# Mutating a nanobody against CopG

The starting design was a nanobody modelled against the protein CopG.

Target sequence: MNRRHFFKSAGALAALSALPTMPALAAPAGPEVQVFKSPTCGCCGAWVEHMRAAGFTVKVTEVDDTTAARKRLGLPDRYGSCHTATVGGYVLEGHVPAAEVKRLLAAKPKAIGLAVPGMPPSAPGMDVPGRKDPYQVLLVDSTGQSTVFANYPK

Starting nanobody: QVQLVESGGGLVQAGDSLRVSCAGSGFTFKYYTTGWFRQAPGKEREFVASIAGERYTNYADSVRGRFTISRDNAESMMYLQMNSLKPEDTAVYYCAAWFSEDGRLRSLSEILYWGQGTQVTVSS

Co-folded model of the target and the binder:
Amino acid sequence: MNRRHFFKSAGALAALSALPTMPALAAPAGPEVQVFKSPTCGCCGAWVEHMRAAGFTVKVTEVDDTTAARKRLGLPDRYGSCHTATVGGYVLEGHVPAAEVKRLLAAKPKAIGLAVPGMPPSAPGMDVPGRKDPYQVLLVDSTGQSTVFANYPK
Amino acid sequence: QVQLVESGGGLVQAGDSLRVSCAGSGFTFKYYTTGWFRQAPGKEREFVASIAGERYTNYADSVRGRFTISRDNAESMMYLQMNSLKPEDTAVYYCAAWFSEDGRLRSLSEILYWGQGTQVTVSS
């Protein structure tokens, strides 16, 4: 007369294991990336997806004038690209590889942030097929001067 | 291999409509600004229309109100609907792709990819 006790235990275990084990409930990775871009910039959107694929949470604010956003964030115009972002108190200008953003956040140097000036064809989010053009990721210090943080291609 | 392939050109009469198409392959279409250019015999290649993002369009003044650019990013297709055609619209029409922040072009040297062109001829 006790066959009903056996069925209750089996059904409950199967249902619980299917629902609560989703990896998406893991604690959020580090600080959010805030991006300022023109609504017409398609390669900026591709860079946003590059960052998301690397595990960043990214919030996009579309603006008419990305130069104004860069200036407000304190990055000199000579480093300018098609979008400006912030992460963990740093500025990211342009198509900065996610690996370098992670290295920046781990090292926590005293700096404004990182820049990839312009739109180099081989940078992440540009990804022009067949182009391997060299480019540099620059570390921009509090005086607005820069040093090479990374050379690409690796 | 990146390719842009135009189709739909032909001979029509003044006042007619025609739709030309551009098929893209070998790249992620939606991340590019794409557009149409045209070249009449003996003239320089000129801008006709562009589209960026999902709906940001620009037109040359000579075609505004008559031509409509559209894009299907899922199918990697771009279209130019040409209404109220005039003999002055006779040209080879080229599909093009480039990157831009504002959806505009400052120089033809910014164009990354060109199609081979499709002939549109508008007779009186």

Residues are numbered sequentially along each chain, without an antibody numbering scheme. The nanobody's CDR2 residues Ala52 and Tyr56 rested on a target loop around Pro39 and Thr40, while CDR1's Tyr31 lay against the adjoining helix. From CDR3, Phe99 reached the target's Cys43, Met126 and Val128, and Glu101 hydrogen-bonded to its Ser38, Thr40 and Thr66. Framework residue Val2 met target Pro129.

Every structure and binding change here was computed, and none was measured. Each trial mutated the best nanobody so far, called the reference, and was compared with it.

## Trial 1: G53N

Gly53 in CDR2 had no consistent contact with the target. The binder with G53N was predicted to match the reference. The asparagine hydrogen-bonded to the backbone of target Pro39, but such a bond may only replace one with water. The starting design remained the reference.

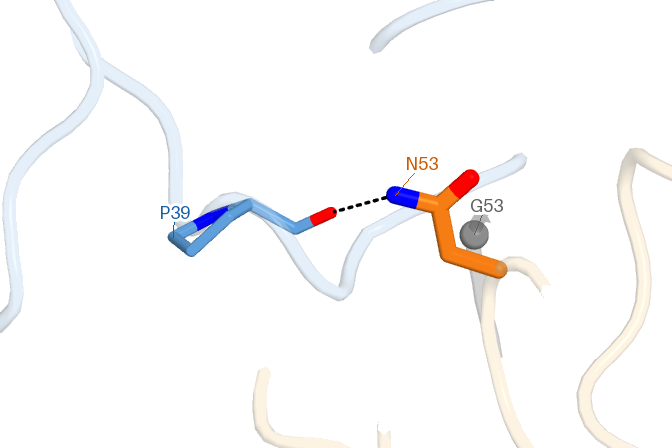
G53N beside target Pro39, with the old side chain in gray, the new one in orange and target residues in blue. Dashes in these pictures mark polar contacts in a single prediction; some don't hold up in repeat predictions, and the text doesn't count them.

## Trial 2: D102F

Asp102 in CDR3 grazed target Thr40. With D102F, the modelled complex seemed more loosely bound, and the mutation was dropped. No reliable pose emerged, so the contacts offer no explanation.

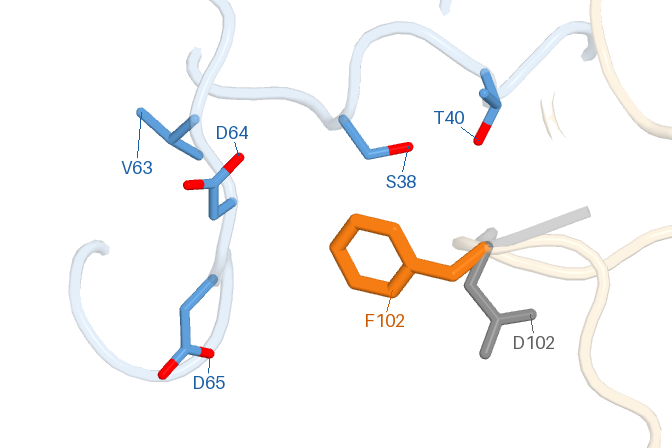
D102F with target Ser38, Thr40, Val63, Asp64 and Asp65.

## Trial 3: Y113F

Tyr113 in CDR3 lightly touched target Val128 and Pro129. The binder bearing Y113F outperformed the reference in the prediction and replaced it. The contacts stayed just as light. Removing the hydroxyl while keeping the ring may have suited these nonpolar neighbors.

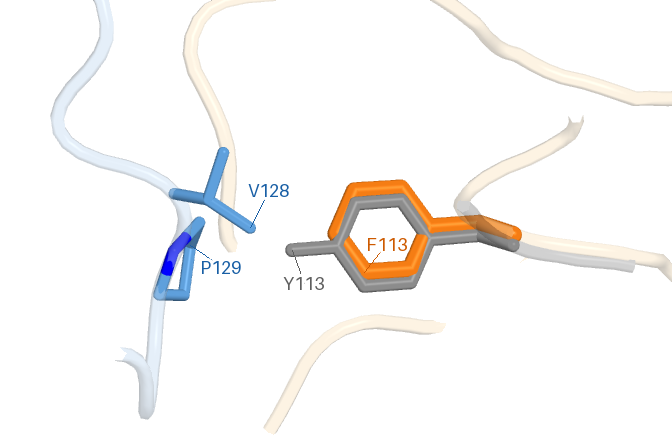
Y113F with target Val128 and Pro129.

## Trial 4: L112Y

Next door, Leu112 only brushed target Val128. The binder with L112Y was predicted to outbind the reference, and the mutation was kept alongside Y113F. The tyrosine packed against target Pro121 and Val128, and the binder's Phe113 settled onto target Pro129. The longer, flat side chain probably covered nonpolar surface that leucine could not reach.

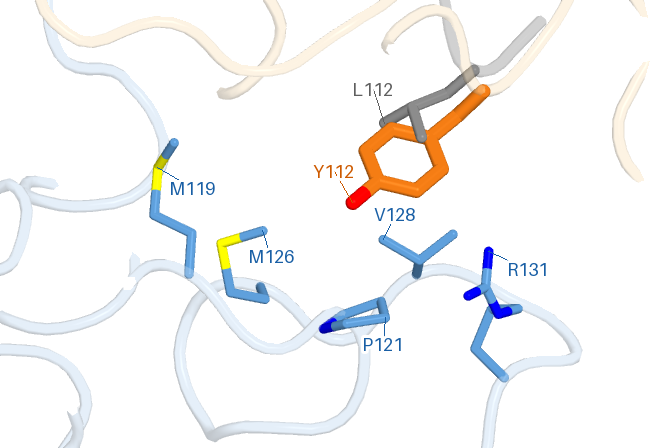
L112Y with target Met119, Pro121, Met126, Val128 and Arg131.

## Trial 5: E101D

Glu101 in CDR3 bonded through its backbone to target Ser38 and Thr40, hydrogen-bonded to Thr66 and leaned on Cys82. With E101D, the complex seemed just as tightly bound in the model, so the reference stood. The shorter aspartate lost only the Thr66 bond, suggesting that it contributed little.

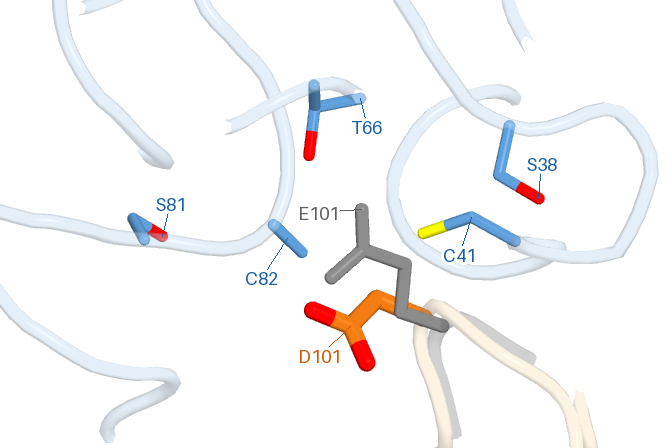
E101D with target Ser38, Cys41, Thr66, Ser81 and Cys82.

## Trial 6: Y31F

Tyr31 in CDR1 lay against Gly42 and Ala46 of the target helix and shared a backbone hydrogen bond with Cys43. The binder bearing Y31F was predicted to perform like the reference and was not adopted. Phenylalanine kept the packing and extended it to target Glu49, although the backbone bond disappeared. The hydroxyl appeared dispensable.

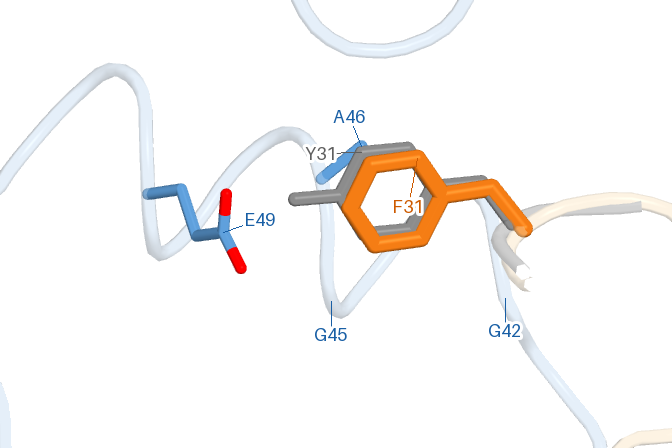
Y31F with target Gly42, Gly45, Ala46 and Glu49.

## Trial 7: F113L

CDR3's Phe113 now sat against target Val128 and Pro129. The binder with F113L underperformed the reference in the model, so phenylalanine stayed. Leucine made no lasting target contact. Being hydrophobic was apparently not enough here without the reach of a ring.

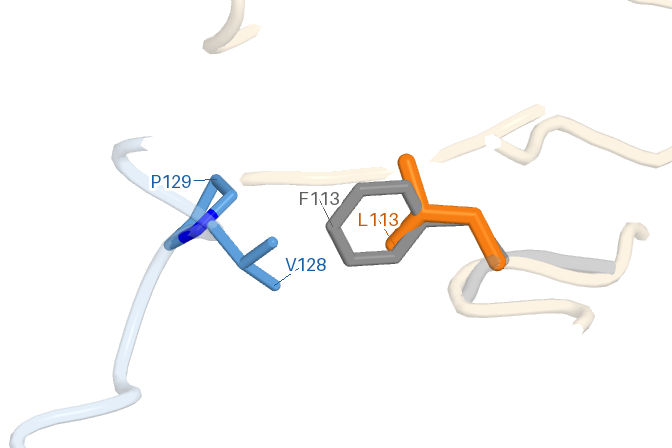
F113L with target Val128 and Pro129.

## Trial 8: G26M

Gly26 in CDR1 skimmed target Pro129. With G26M, the predicted complex seemed more loosely bound, and the mutation was discarded. Methionine found no stable contact, though the binder's Tyr31 gained packing and a hydrogen bond with target Glu49. The contacts do not explain the loss, but glycine permits backbone shapes that other residues resist, and CDR1 may have relied on that.

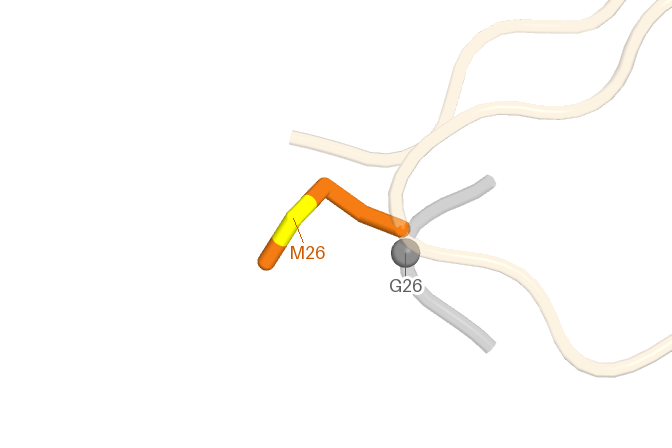
A close-up of G26M, with no target residue near enough to draw.

## Trial 9: Y31N

This trial returned to CDR1's Tyr31, with its contacts to target Gly42, Cys43 and Ala46. The binder bearing Y31N performed like the reference in the prediction, and tyrosine was retained. Asparagine kept only the backbone bond to Cys43, and the binder's Phe113 lost its packing on target Val128 and Pro129. The contacts do not explain why this cost nothing, but position 31 seemed not to need a ring.

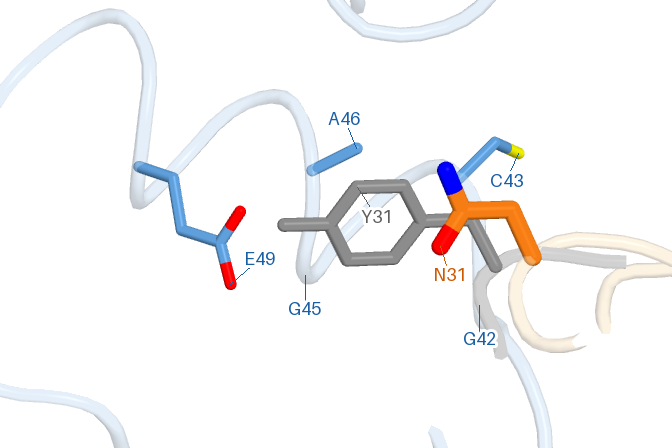
Y31N with target Gly42, Cys43, Gly45, Ala46 and Glu49.

## Trial 10: S100L

Ser100 in CDR3 made glancing contact with target Thr40 and Cys41. The binder with S100L was predicted to underperform the reference and was set aside. Leucine only grazed target Thr40 and Met119. The binder's Glu101 lost its bond to target Thr66, while its Tyr31 gained one to target Glu49. Since E101D had shed the Thr66 bond harmlessly, a likelier cause was bulk that disturbed CDR3 without adding useful packing.

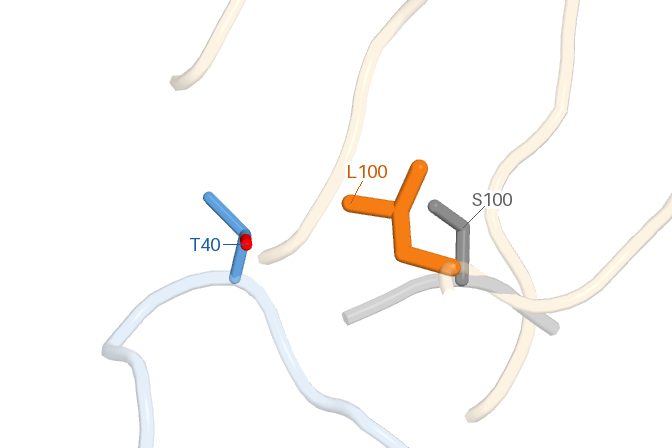
S100L beside target Thr40.

## Trial 11: Y56I

Tyr56 in CDR2 covered target Pro39 and Thr40. With Y56I, the computed complex seemed more loosely bound, so tyrosine stayed. Isoleucine held on to Thr40 but lost Pro39. Aromatic rings stack well against proline, and a shorter, branched side chain probably could not substitute.

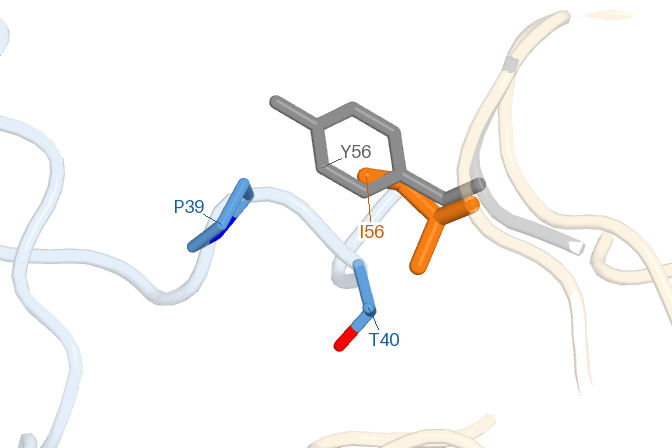
Y56I with target Pro39 and Thr40.

## Trial 12: T33L+G103L+Y112I

Thr33 in CDR1 and Gly103 in CDR3 each brushed target Thr40, while CDR3's Tyr112 rested on target Pro121 and Val128. The binder bearing T33L+G103L+Y112I underperformed the reference in the model, and none of the three was kept.

Leu33 still just reached Thr40, Leu103 had no regular contact, and Ile112 kept Val128 but lost Pro121. The binder's Phe113 also lost its packing. Removing the ring at 112 was a plausible cause, given trial 4, but the mutations' effects cannot be separated.

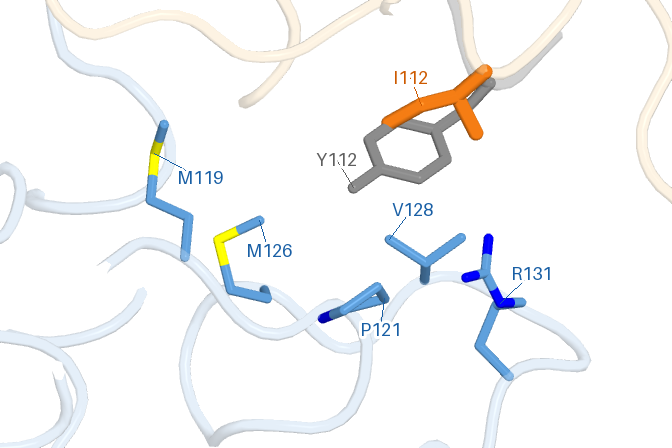
Y112I with target Met119, Pro121, Met126, Val128 and Arg131.

## Trial 13: F99A+E101S+Y112L

All three positions lay in CDR3. Phe99 bridged target Cys43, Met126 and Val128, Glu101 engaged Ser38, Thr40, Thr66 and Cys82, and Tyr112 covered Pro121 and Val128. The binder with F99A+E101S+Y112L was predicted to fall far below the reference, which was unchanged.

Ala99 retained only Met126, Ser101 lost the Thr66 bond, and Leu112 merely skimmed Val128. Removing two rings from the same nonpolar patch probably did much of the damage, although Phe99's share was not isolated.

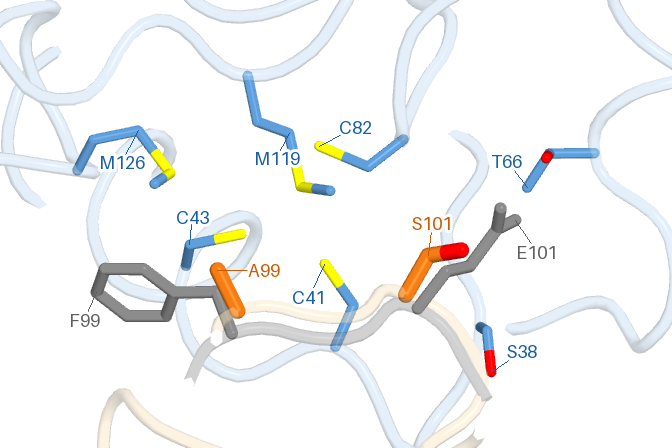
E101S and F99A with target Ser38, Cys41, Cys43, Thr66, Cys82, Met119 and Met126.

## Trial 14: Y32W

Tyr32 in CDR1 lightly touched target Met126, Val128 and Pro129. With Y32W, the modelled complex seemed more tightly bound, and this became the reference, carrying Y32W+L112Y+Y113F. Tryptophan packed directly against Val128. Its broader ring system likely turned several glancing contacts into a snug one.

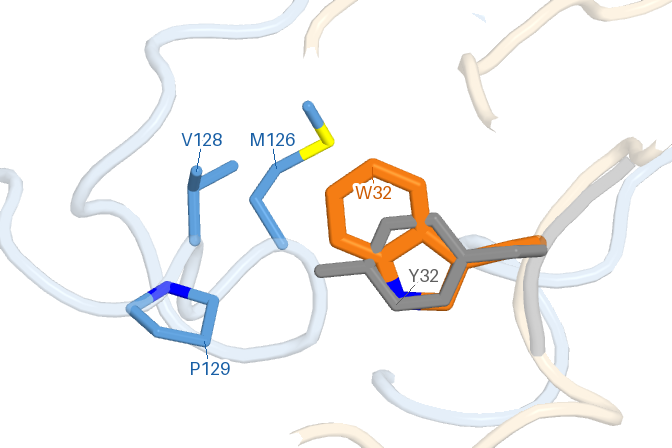
Y32W with target Met126, Val128 and Pro129.

## Trial 15: E101S

CDR3's Glu101 still made backbone bonds to target Ser38 and Thr40, bonded to Thr66, and lay against Thr66 and Cys82. The binder bearing E101S was predicted to perform like the reference, which stayed in place. Serine gave up Thr66, kept the other contacts and added target Cys41. Neither length nor charge seemed necessary here, which pointed further toward the two lost rings in trial 13.

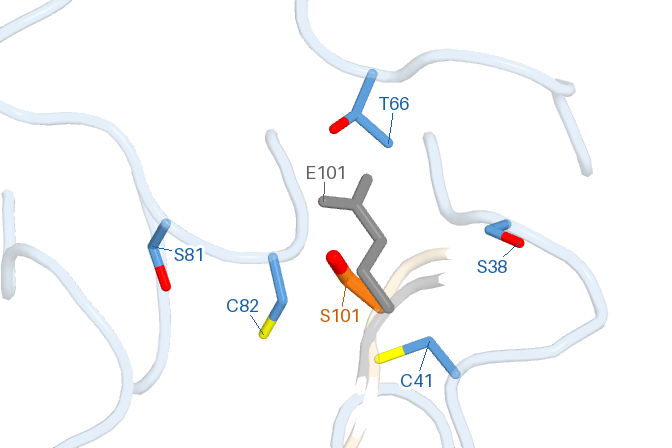
E101S with target Ser38, Cys41, Thr66, Ser81 and Cys82.

## Trial 16: G103P

Gly103 in CDR3 grazed target Thr40. The binder with G103P underperformed the reference in the prediction and was dropped. Proline touched Thr40 just as lightly, and the binder's Phe99 lost a contact it had acquired with target Met119. Replacing the most flexible residue with the most constrained may have strained the loop.

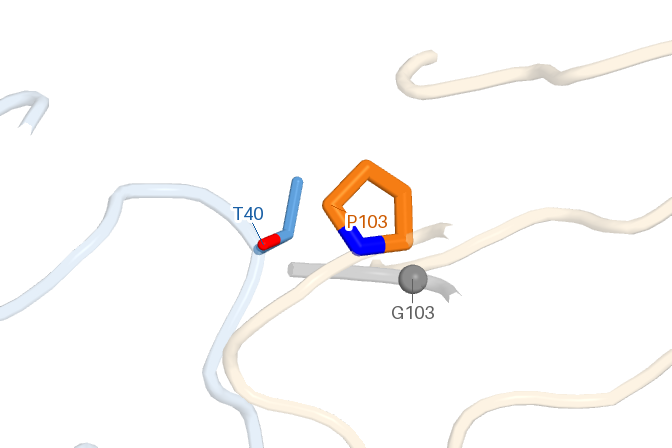
G103P beside target Thr40.

## Trial 17: G53N

In the current reference, CDR2's Gly53 brushed target Thr40. With G53N, the computed complex seemed just as tightly bound, so glycine remained. Asparagine again bonded to the backbone of target Pro39, again without apparent benefit. The binder's Phe99 lost target Met119 here too, so that contact alone was unlikely to explain trial 16.

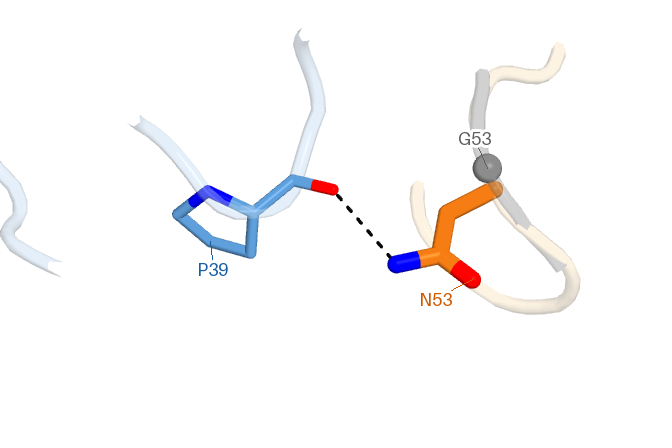
G53N beside target Pro39.

## Trial 18: T28R+G53N+E101S

Thr28 in CDR1 had no consistent target contact, CDR2's Gly53 skimmed target Thr40, and CDR3's Glu101 engaged target Ser38, Thr40, Thr66 and Cys82. The binder bearing T28R+G53N+E101S was predicted to outperform the reference, and all three mutations were kept.

Arg28 lightly touched target Ala46 and Asp127, Asn53 grazed Pro39, and Ser101 kept only Cys82. The binder's Phe27 gained packing against target Pro129, while its Tyr31 lost the bond to target Cys43 and its Phe99 lost target Met119.

G53N and E101S had each been neutral alone, which makes arginine's attraction to Asp127 a tempting explanation. But no salt bridge appeared and T28R was never tried alone, so the credit belongs to the combination.

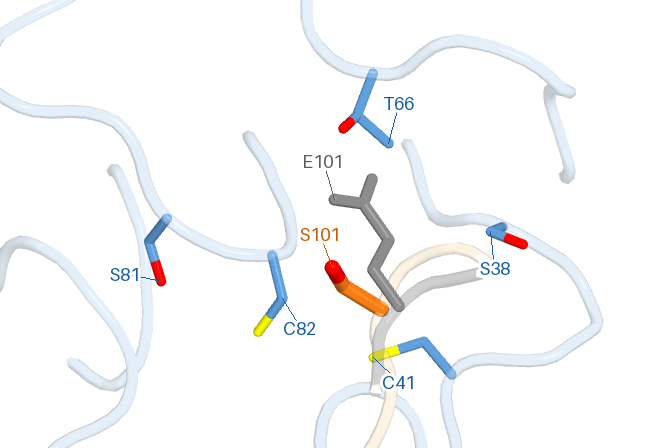
E101S with target Ser38, Cys41, Thr66, Ser81 and Cys82.

## The final design

The best design overall carried T28R+Y32W+G53N+E101S+L112Y+Y113F. It was predicted to bind far better than the starting nanobody, with a confidently modelled interface.

Final nanobody: QVQLVESGGGLVQAGDSLRVSCAGSGFRFKYWTTGWFRQAPGKEREFVASIANERYTNYADSVRGRFTISRDNAESMMYLQMNSLKPEDTAVYYCAAWFSSDGRLRSLSEIYFWGQGTQVTVSS

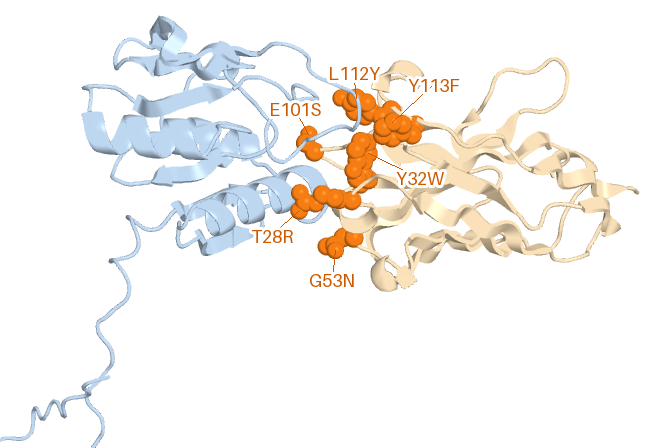
The final complex, with the target in pale blue, the binder in pale orange and the side chains changed from the start as orange spheres.

## What CopG wants from a binder

The predictions favor aromatic coverage of the target's nonpolar loop residues Pro121, Met126, Val128 and Pro129. On the binder, that meant tryptophan at 32, tyrosine at 112 and phenylalanine at 113, each supported by a single mutation. Phe99 linked this patch to target Cys43 and looks worth keeping, though it was only changed in combination. The binder's Val2 and Phe27 also lay against target Pro129.

At the target's Pro39 and Thr40, the predictions favor keeping the binder's Tyr56 ring. Binder positions 31, 53 and 101 were more forgiving, and individual hydrogen bonds there made little predicted difference. Arg28 is supported only together with Asn53 and Ser101.

The predictions argue against aliphatic replacements for the rings at binder positions 56, 112 and 113. They also favor leaving the binder's Gly26, Ser100, Asp102 and Gly103 alone, since the larger or more rigid residues tried there all weakened modelled binding.